# Designing a minibinder against a DUF721 domain-containing protein

The target is a DUF721 domain-containing protein from a Bacteroidota bacterium, and the binder is a 63-residue minibinder.

Target sequence: MSDIKPLGKVLEDLLQMYRLKSKVNEVNLTRDWEAIVGPLIAKKTEKIVLKNGVLHITISSAPLKQELRYSKDQILSLIEERFGKGYVTGLEVH

Starting binder sequence: DIMTPSDKIIYILLDKMDYLSKRAEEIMKNPPSEETKKEYRIIAAQLKILVEMIAEIVEEEEN

Predicted starting complex, target first:
Amino acid sequence: MSDIKPLGKVLEDLLQMYRLKSKVNEVNLTRDWEAIVGPLIAKKTEKIVLKNGVLHITISSAPLKQELRYSKDQILSLIEERFGKGYVTGLEVH
Amino acid sequence: DIMTPSDKIIYILLDKMDYLSKRAEEIMKNPPSEETKKEYRIIAAQLKILVEMIAEIVEEEEN
């Protein structure tokens, strides 16, 4: 095998083949969640799910739930800055 | 803690993949040699194994 193919392309192809991109993004978002939203919201976050490009966040505190909703555009911008365009397309708070 | 045990394992594997990808990029900055071609091939094989391990973990989570 004369493999001069860029490893970034090989890796992308493998992740696509195993349909892992959404799960990988979800794990990375979960790991970095506190850095993105701060310790207060992170502490009250019960669940993070990335489904069909939309980040679904379950928050146990009604005031913090509303704070996250009001900060939606800011959080999406921080995610884009950190991970790149198209990493998520929306955010829903439950 | 919102990370499941499986997510923590996946995170560790992803961190290793990131390290290997950066190593491969560093190798590609220099003219190719037989030693660097060999190292590049080893990294490619390691990345494939790591992806397959993640796929297996994800499959078990869904069952």
């Amino acid at each position: 095998m004369s493999d001069i193919k860029p490893l970034g392309k090989v890796l992308e192809d493998l992740l696509q083949m195993y349909r892992l991109k959404s799960k990988v993004n979800e794990v990375n978002l979960t790991r970095d969640w506190e850095a993105i939203v701060g310790p207060l919201i992170a502490k009250k976050t019960e669940k993070i799910v990335l489904k069909n490009g939309v980040l679904h966040i379950t928050i146990s505190s009604a005031p913090l739930k509303q704070e996250l909703r009001y900060s939606k555009d800011q959080i999406l911008s921080l995610i884009e800055e950190r991970f790149g365009k198209g990493y998520v397309t929306g955010l829903e708070v439950h | 803690d919102i990370m499941t045990p499986s997510d923590k394992i996946i995170y560790i594997l992803l961190d290793k993949m990131d390290y290997l990808s950066k190593r491969a990029e560093e190798i590609m900055k220099n003219p190719p040699s037989e030693e660097t071609k060999k190292e590049y091939r080893i990294i490619a094989a390691q990345l494939k194994i790591l992806v397959e391990m993640i796929a297996e973990i994800v499959e078990e989570e869904e069952n």

Every structure and every binding outcome described here is computed by structure prediction; none has been measured.

## 1. I2L and I43L

Our calculations indicate that I2L together with I43L favors complex formation with the target. Binder Ile2, in the loop before helix 1, rests against target Thr30, Thr45, Glu46 and Ile48; Leu2 keeps all but Thr30. Ile43, on helix 2, sits against target Leu7, and Leu43 only grazes it. Elsewhere, binder Tyr40 reaches target Ile4, Leu47 reaches Leu11, and Glu52 hydrogen-bonds to Tyr18. Those new contacts may explain the predicted gain, though the two changes cannot be separated. Both are carried forward.

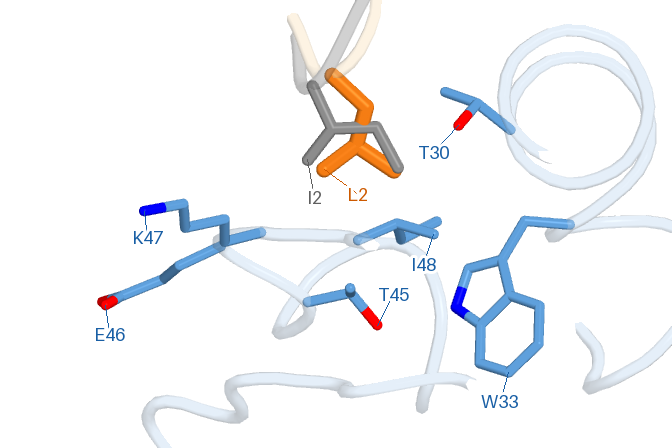
Close-up of I2L beside target Thr30, Thr45, Glu46 and Ile48, with the old side chain in gray, the new one in orange and the target's residues in blue. Dashes in these pictures mark polar contacts in a single prediction; the discussion ignores those that don't recur across predictions.

## 2. A55M and E61V

In the event of A55M and E61V, affinity for the target will probably decrease. Both positions are on helix 2. Ala55 lies against target Tyr18 and Leu20, and Met55 touches the same pair. Glu61 forms a salt bridge with target Lys23, whereas Val61 has no lasting contact. Binder Glu52 also loses its hydrogen bond to Tyr18. Losing a charge opposite a lysine probably hurts, but the larger residue at 55 may contribute too. The best design so far stays as it was.

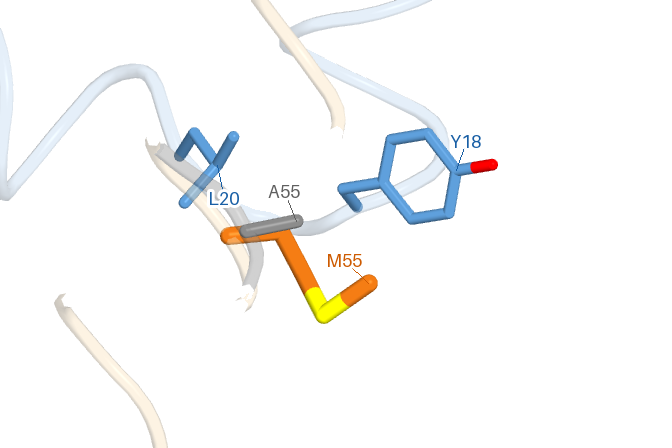
Close-up of A55M with target Tyr18 and Leu20.

## 3. L14F and V58S

Carrying L14F and V58S, the binder is predicted to attach to the target far less firmly. In the best design so far, Leu14 on helix 1 sits against target Val24 and Val27, while Val58 on helix 2 covers Leu20 and the side chain of Lys23. With both changes in place, the model cannot settle where either new residue goes, so no contacts can be compared. Phenylalanine's bulk and serine's polarity are both plausible culprits. Neither change is kept.

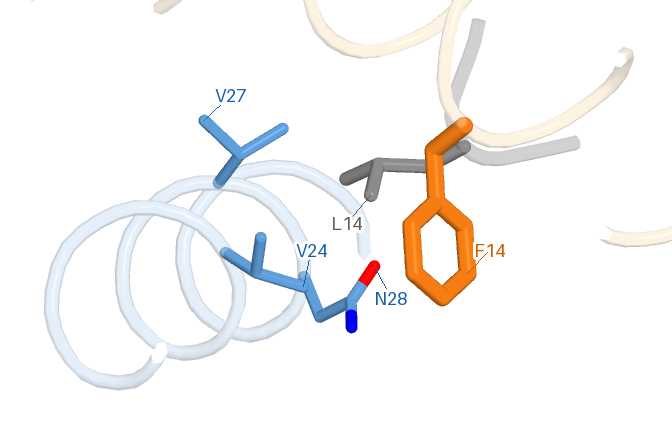
Close-up of L14F with target Val24, Val27 and Asn28.

## 4. L14K and V51I

Binder with L14K and V51I: by prediction, a much weaker hit than the best design so far. Leu14 touches target Val24 and Val27, but Lys14 keeps only Val24. On helix 2, Val51 contacts target Leu14, Leu15 and Tyr18; Ile51 exchanges Leu15 for Leu11. Nearby, binder Lys48 loses target Leu14 and Glu52 loses Tyr18 altogether. A charged side chain facing nonpolar valines is a likely cost, although V51I may share the blame. The best design so far is unchanged.

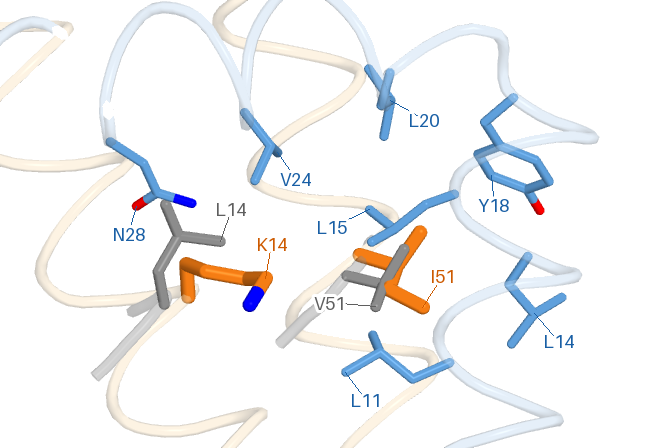
Close-up of L14K and V51I with target Leu11, Leu14, Leu15, Tyr18 and Val24.

## 5. K22R and E52K

The thing to know about K22R with E52K is that the pair is predicted to leave the interaction with the target alone. Lys22, on helix 1, has no lasting target contact, and neither does Arg22. Glu52, on helix 2, both hydrogen-bonds to target Tyr18 and rests against it; Lys52 keeps only the second contact. That hydrogen bond may therefore matter little, since the long side chain still covers the tyrosine. The design to beat remains the one from the first variant.

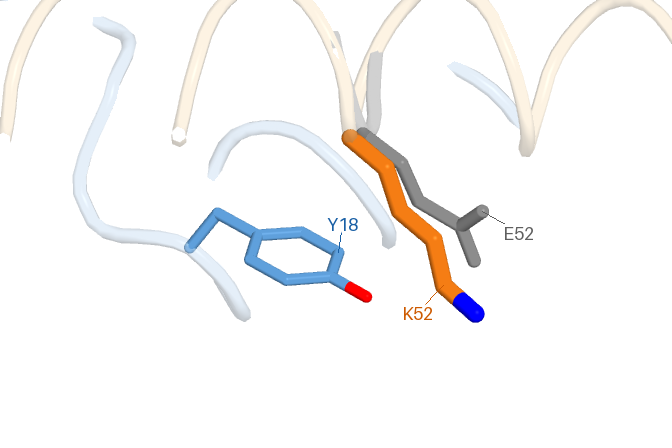
Close-up of E52K with target Tyr18.

## 6. L14M

It is L14M that is being evaluated, and the resulting binder is predicted to be a tighter binder of the target than the best design so far. This is a single change, so the outcome belongs to it alone. Leu14 sits on helix 1 against target Val24 and Val27, and Met14 meets the same two valines. The contacts do not explain the gain; methionine's longer, more flexible nonpolar chain may simply fill the space better. L14M is carried forward.

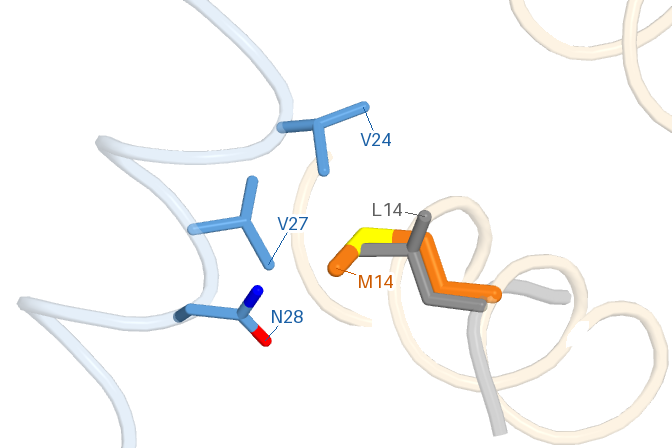
Close-up of L14M with target Val24, Val27 and Asn28.

## 7. Y40W and I54K

Our calculations indicate that Y40W with I54K strongly disfavors complex formation with the target. Both residues are on helix 2. Tyr40 lies against target Ile4 and Leu7, and its side chain hydrogen-bonds to the backbone of Lys5. Ile54 rests on target Leu20. In the variant, neither Trp40 nor Lys54 has a placement the model trusts. Tryptophan is bulkier than tyrosine, and lysine brings charge to a nonpolar contact; either could be responsible. Both changes are dropped.

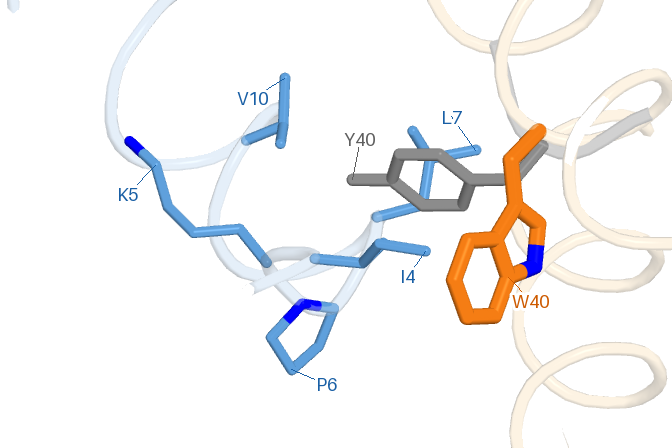
Close-up of Y40W, the variant laid onto the earlier design's pose, with target Ile4, Lys5, Pro6 and Leu7.

## 8. K37R and L47I

In the event of K37R and L47I, affinity for the target will probably stay put. Both changes are on helix 2. Lys37 only grazes target Ile4, and Arg37 does the same. Leu47 sits against target Leu7 and Leu11, and Ile47 keeps both. Each swap preserves the character of the side chain, positive in one case and nonpolar in the other, which fits the flat prediction. The best design so far still has Lys37 and Leu47.

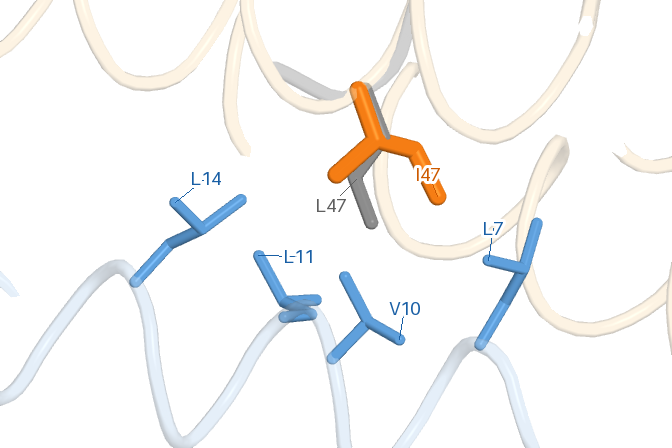
Close-up of L47I with target Leu7, Val10, Leu11 and Leu14.

## 9. D7S and I10S

Carrying D7S and I10S, the binder is expected to attach to the target far less firmly. Asp7, near the start of helix 1, forms a salt bridge with target Lys23 and touches Val27, despite lying close to the like-charged Glu26. Ser7 offers Lys23 only a hydrogen bond. Ile10 rests against Lys23, while Ser10 makes only slight contact with Lys23 and Val27. Binder Ser6 gains a hydrogen bond to Lys23, evidently not enough to compensate. Losing both charge and nonpolar surface is the likely reason. Neither change is kept.

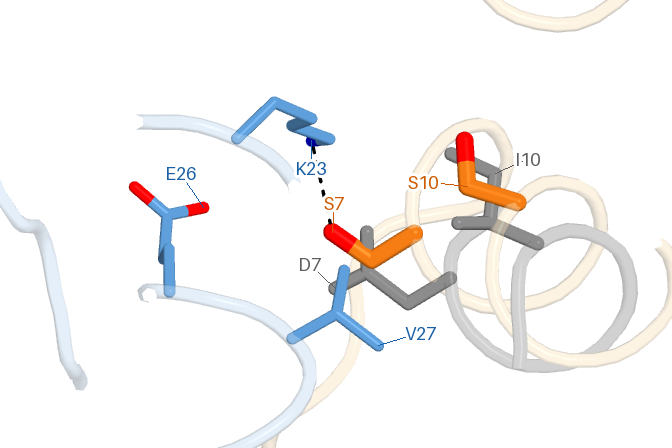
Close-up of D7S and I10S with target Lys23, Glu26 and Val27.

## 10. L2K and L47Q

Binder with L2K and L47Q: a weaker predicted hit than the best design so far. Leu2, in the opening loop, covers target Thr45, Glu46 and Ile48. Lys2 retains Thr45 and hydrogen-bonds to the backbone of target Ala42. On helix 2, Gln47 still touches target Leu7 and Leu11, as Leu47 does, and adds a hydrogen bond to the backbone of Leu11. New polar contacts apparently do not repay the nonpolar character given up at these two sites. Leu2 and Leu47 stay.

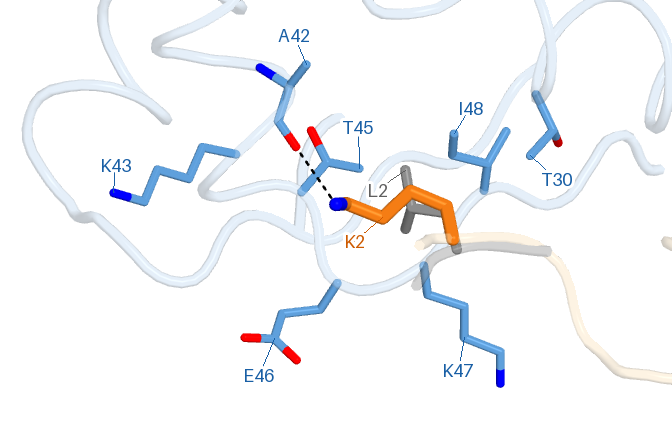
Close-up of L2K with target Ala42, Thr45, Glu46 and Ile48.

## 11. L2N and D7V

The thing to know about L2N with D7V is that the pair is predicted to weaken the interaction with the target. Asn2 makes only faint contact with target Thr45 and Glu46 and loses Ile48, which Leu2 reaches. Val7, on helix 1, removes the salt bridge between Asp7 and target Lys23, and barely meets Lys23, Glu26 or Val27. It also removes the like charge near Glu26, with no visible benefit. The smaller, polar Asn2 and the missing charge at 7 probably both cost something. The best design so far stands.

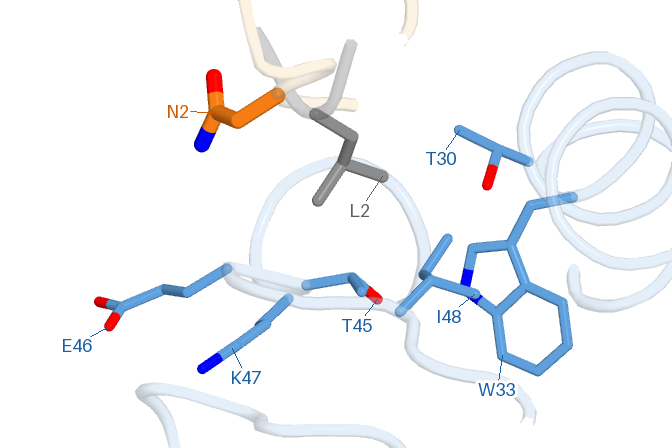
Close-up of L2N with target Thr45, Glu46 and Ile48.

## 12. S21I and L47V

It is S21I with L47V that is being evaluated, and the resulting binder is, by prediction, a tighter binder of the target than the best design so far. Ser21, on helix 1, only skims target Leu7 and Leu11; Ile21 sits firmly against both and adds Gly8. On helix 2, Val47 keeps the contacts of Leu47 with the same two leucines. The larger nonpolar surface at 21 is the likelier source of the gain, though the changes are not tested apart. Both are carried forward.

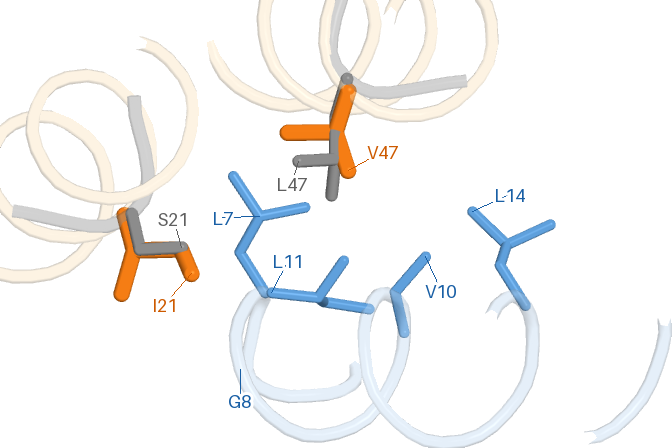
Close-up of S21I and L47V with target Leu7, Gly8 and Leu11.

## 13. M14L and N30S

Our calculations indicate that M14L with N30S is neutral toward complex formation with the target. Met14 and Leu14 both rest against target Val24 and Val27. Asn30, in the loop joining the helices, has no lasting target contact, and nor does Ser30. Methionine's earlier predicted advantage over leucine does not clearly reappear here, so it may be small or depend on the surrounding residues. Met14 and Asn30 are retained.

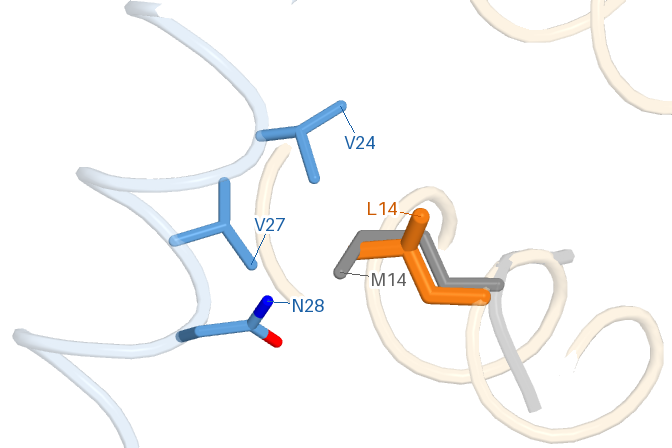
Close-up of M14L with target Val24, Val27 and Asn28.

## 14. E52A and E61Y

In the event of E52A and E61Y, affinity for the target will probably stay put. On helix 2, Glu52 hydrogen-bonds to target Tyr18 and lies against it; Ala52 scarcely reaches it. Glu61 forms a salt bridge with target Lys23, while Tyr61 finds no steady partner. Binder Ala55 also loses target Leu20. The contacts suggest a loss that the prediction does not show, so these edge interactions may be worth less than they appear. The best design so far is unchanged.

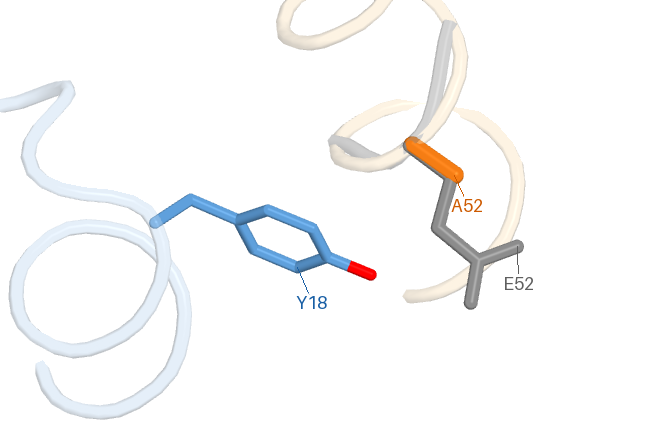
Close-up of E52A with target Tyr18.

## 15. A55L

Carrying A55L, the binder is predicted to attach to the target with equal firmness. Nothing else changes, so this is a clean test of the position. Ala55 and Leu55, on helix 2, both sit against target Tyr18 and Leu20. Around them, binder Met14 loses target Val27 and Glu52 loses its hydrogen bond to Tyr18. Any benefit from extra nonpolar bulk may be offset by those losses. Ala55 stays.

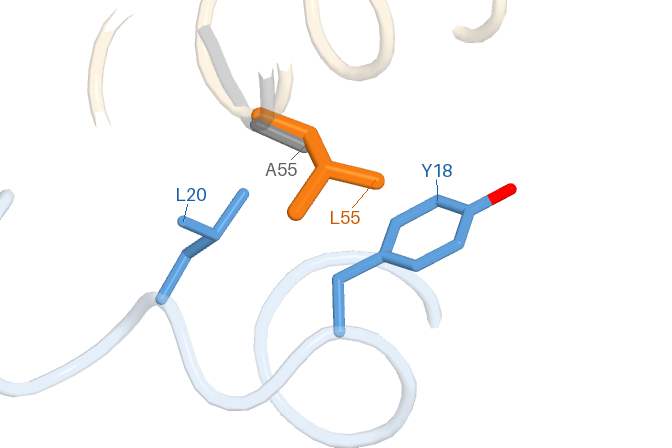
Close-up of A55L with target Tyr18 and Leu20.

## 16. L20I and V51M

Binder with L20I and V51M: a much weaker predicted hit than the best design so far. Leu20, on helix 1, scarcely meets target Leu7, and Ile20 is no different. Val51, on helix 2, touches target Leu14, Leu15 and Tyr18; Met51 keeps these and adds Leu11 and Leu20. Yet binder Met14 loses Val27 and Val47 loses Leu11. The longer side chain at 51 may crowd its neighbors, but the contacts alone do not account for so large a drop. Neither change is kept.

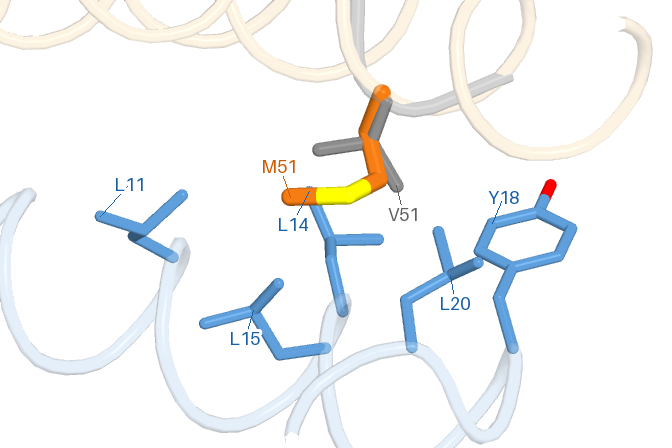
Close-up of V51M with target Leu11, Leu14, Leu15, Tyr18 and Leu20.

## 17. Y11L and E52K

The thing to know about Y11L with E52K is that the pair is predicted to strengthen the interaction with the target. Tyr11, on helix 1, rests against target Arg31; Leu11 does so too and adds Val27. On helix 2, Lys52 gives up the hydrogen bond of Glu52 to target Tyr18 but still covers the ring. Binder Met14 loses Val27. Leucine's nonpolar match to that valine is a plausible reason, especially as E52K is neutral alongside K22R. Both changes are carried forward.

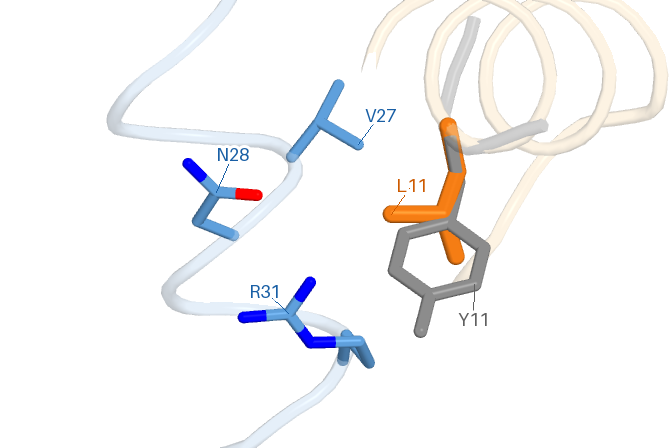
Close-up of Y11L with target Val27, Asn28 and Arg31.

## 18. A24G

It is A24G that is being evaluated, and the resulting binder is predicted to be as tight a binder of the target as the best design so far. Ala24, on helix 1, sits against target Leu7, and Gly24 barely meets it. Binder Leu43 gains contact with Leu7 while Val47 loses it. That exchange may balance the missing methyl group. Ala24 remains.

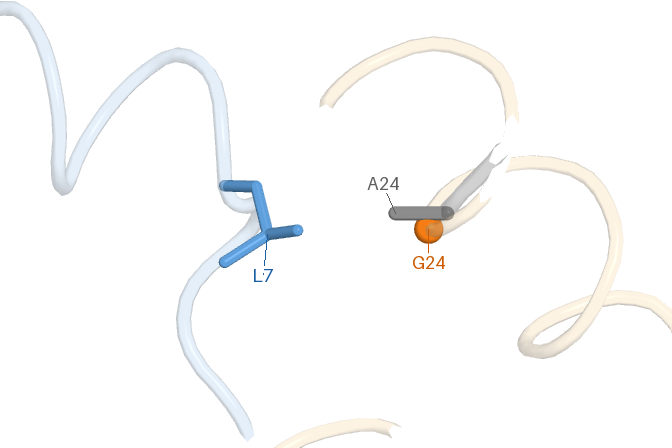
Close-up of A24G with target Leu7.

## The best design overall

The best design overall is the one reached with Y11L and E52K. It carries I2L, Y11L, L14M, S21I, I43L, L47V and E52K, and is predicted to bind far better than the starting design.

Final binder sequence: DLMTPSDKIILILMDKMDYLIKRAEEIMKNPPSEETKKEYRILAAQVKILVKMIAEIVEEEEN

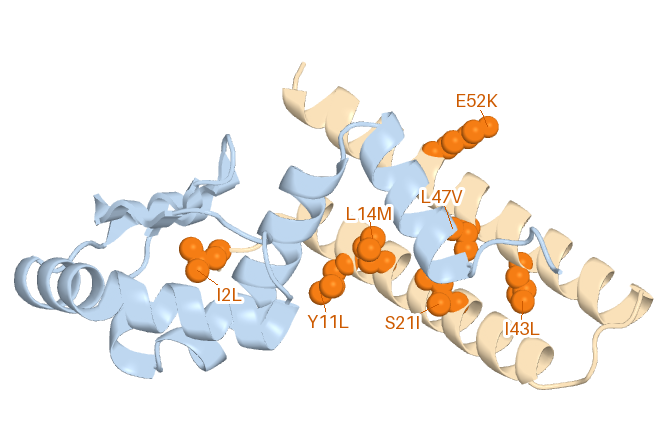
The whole final complex, with the target in pale blue, the binder in pale orange and the side chains that differ from the start as orange spheres.

## What this target wants from a binder

The predictions favor a two-helix binder that lays nonpolar side chains along the target's leucines and valines. On helix 1, position 14 faces Val24 and wants a flexible, unbranched nonpolar residue: methionine, or leucine at little or no cost. Lysine and phenylalanine there both accompany large predicted losses, each beside a second change. Leucine at 11 and isoleucine at 21 appear in predicted gains, again with partners.

On helix 2, position 47 accepts leucine, isoleucine or valine against Leu7 and Leu11, while glutamine appears only in a weaker variant. Valine is the safest choice at 51, since isoleucine and methionine both coincide with large predicted losses. Tyr40, Ile54 and Val58 are best left alone until their changes are tested singly.

In the opening loop, position 2 favors leucine over lysine or asparagine near Thr45, Glu46 and Ile48. Asp7 deserves to stay opposite Lys23, as both replacements accompany predicted losses, though never alone. Glu61 meets the same lysine but looks less essential: one variant without it is predicted weaker, another unchanged. Position 52 tolerates glutamate, lysine or alanine beside Tyr18, and position 55 takes alanine or leucine equally well.

Above all, the predictions advise against placing charge or polarity where the target is nonpolar, and against assuming that a larger side chain or an added hydrogen bond will bring tighter binding.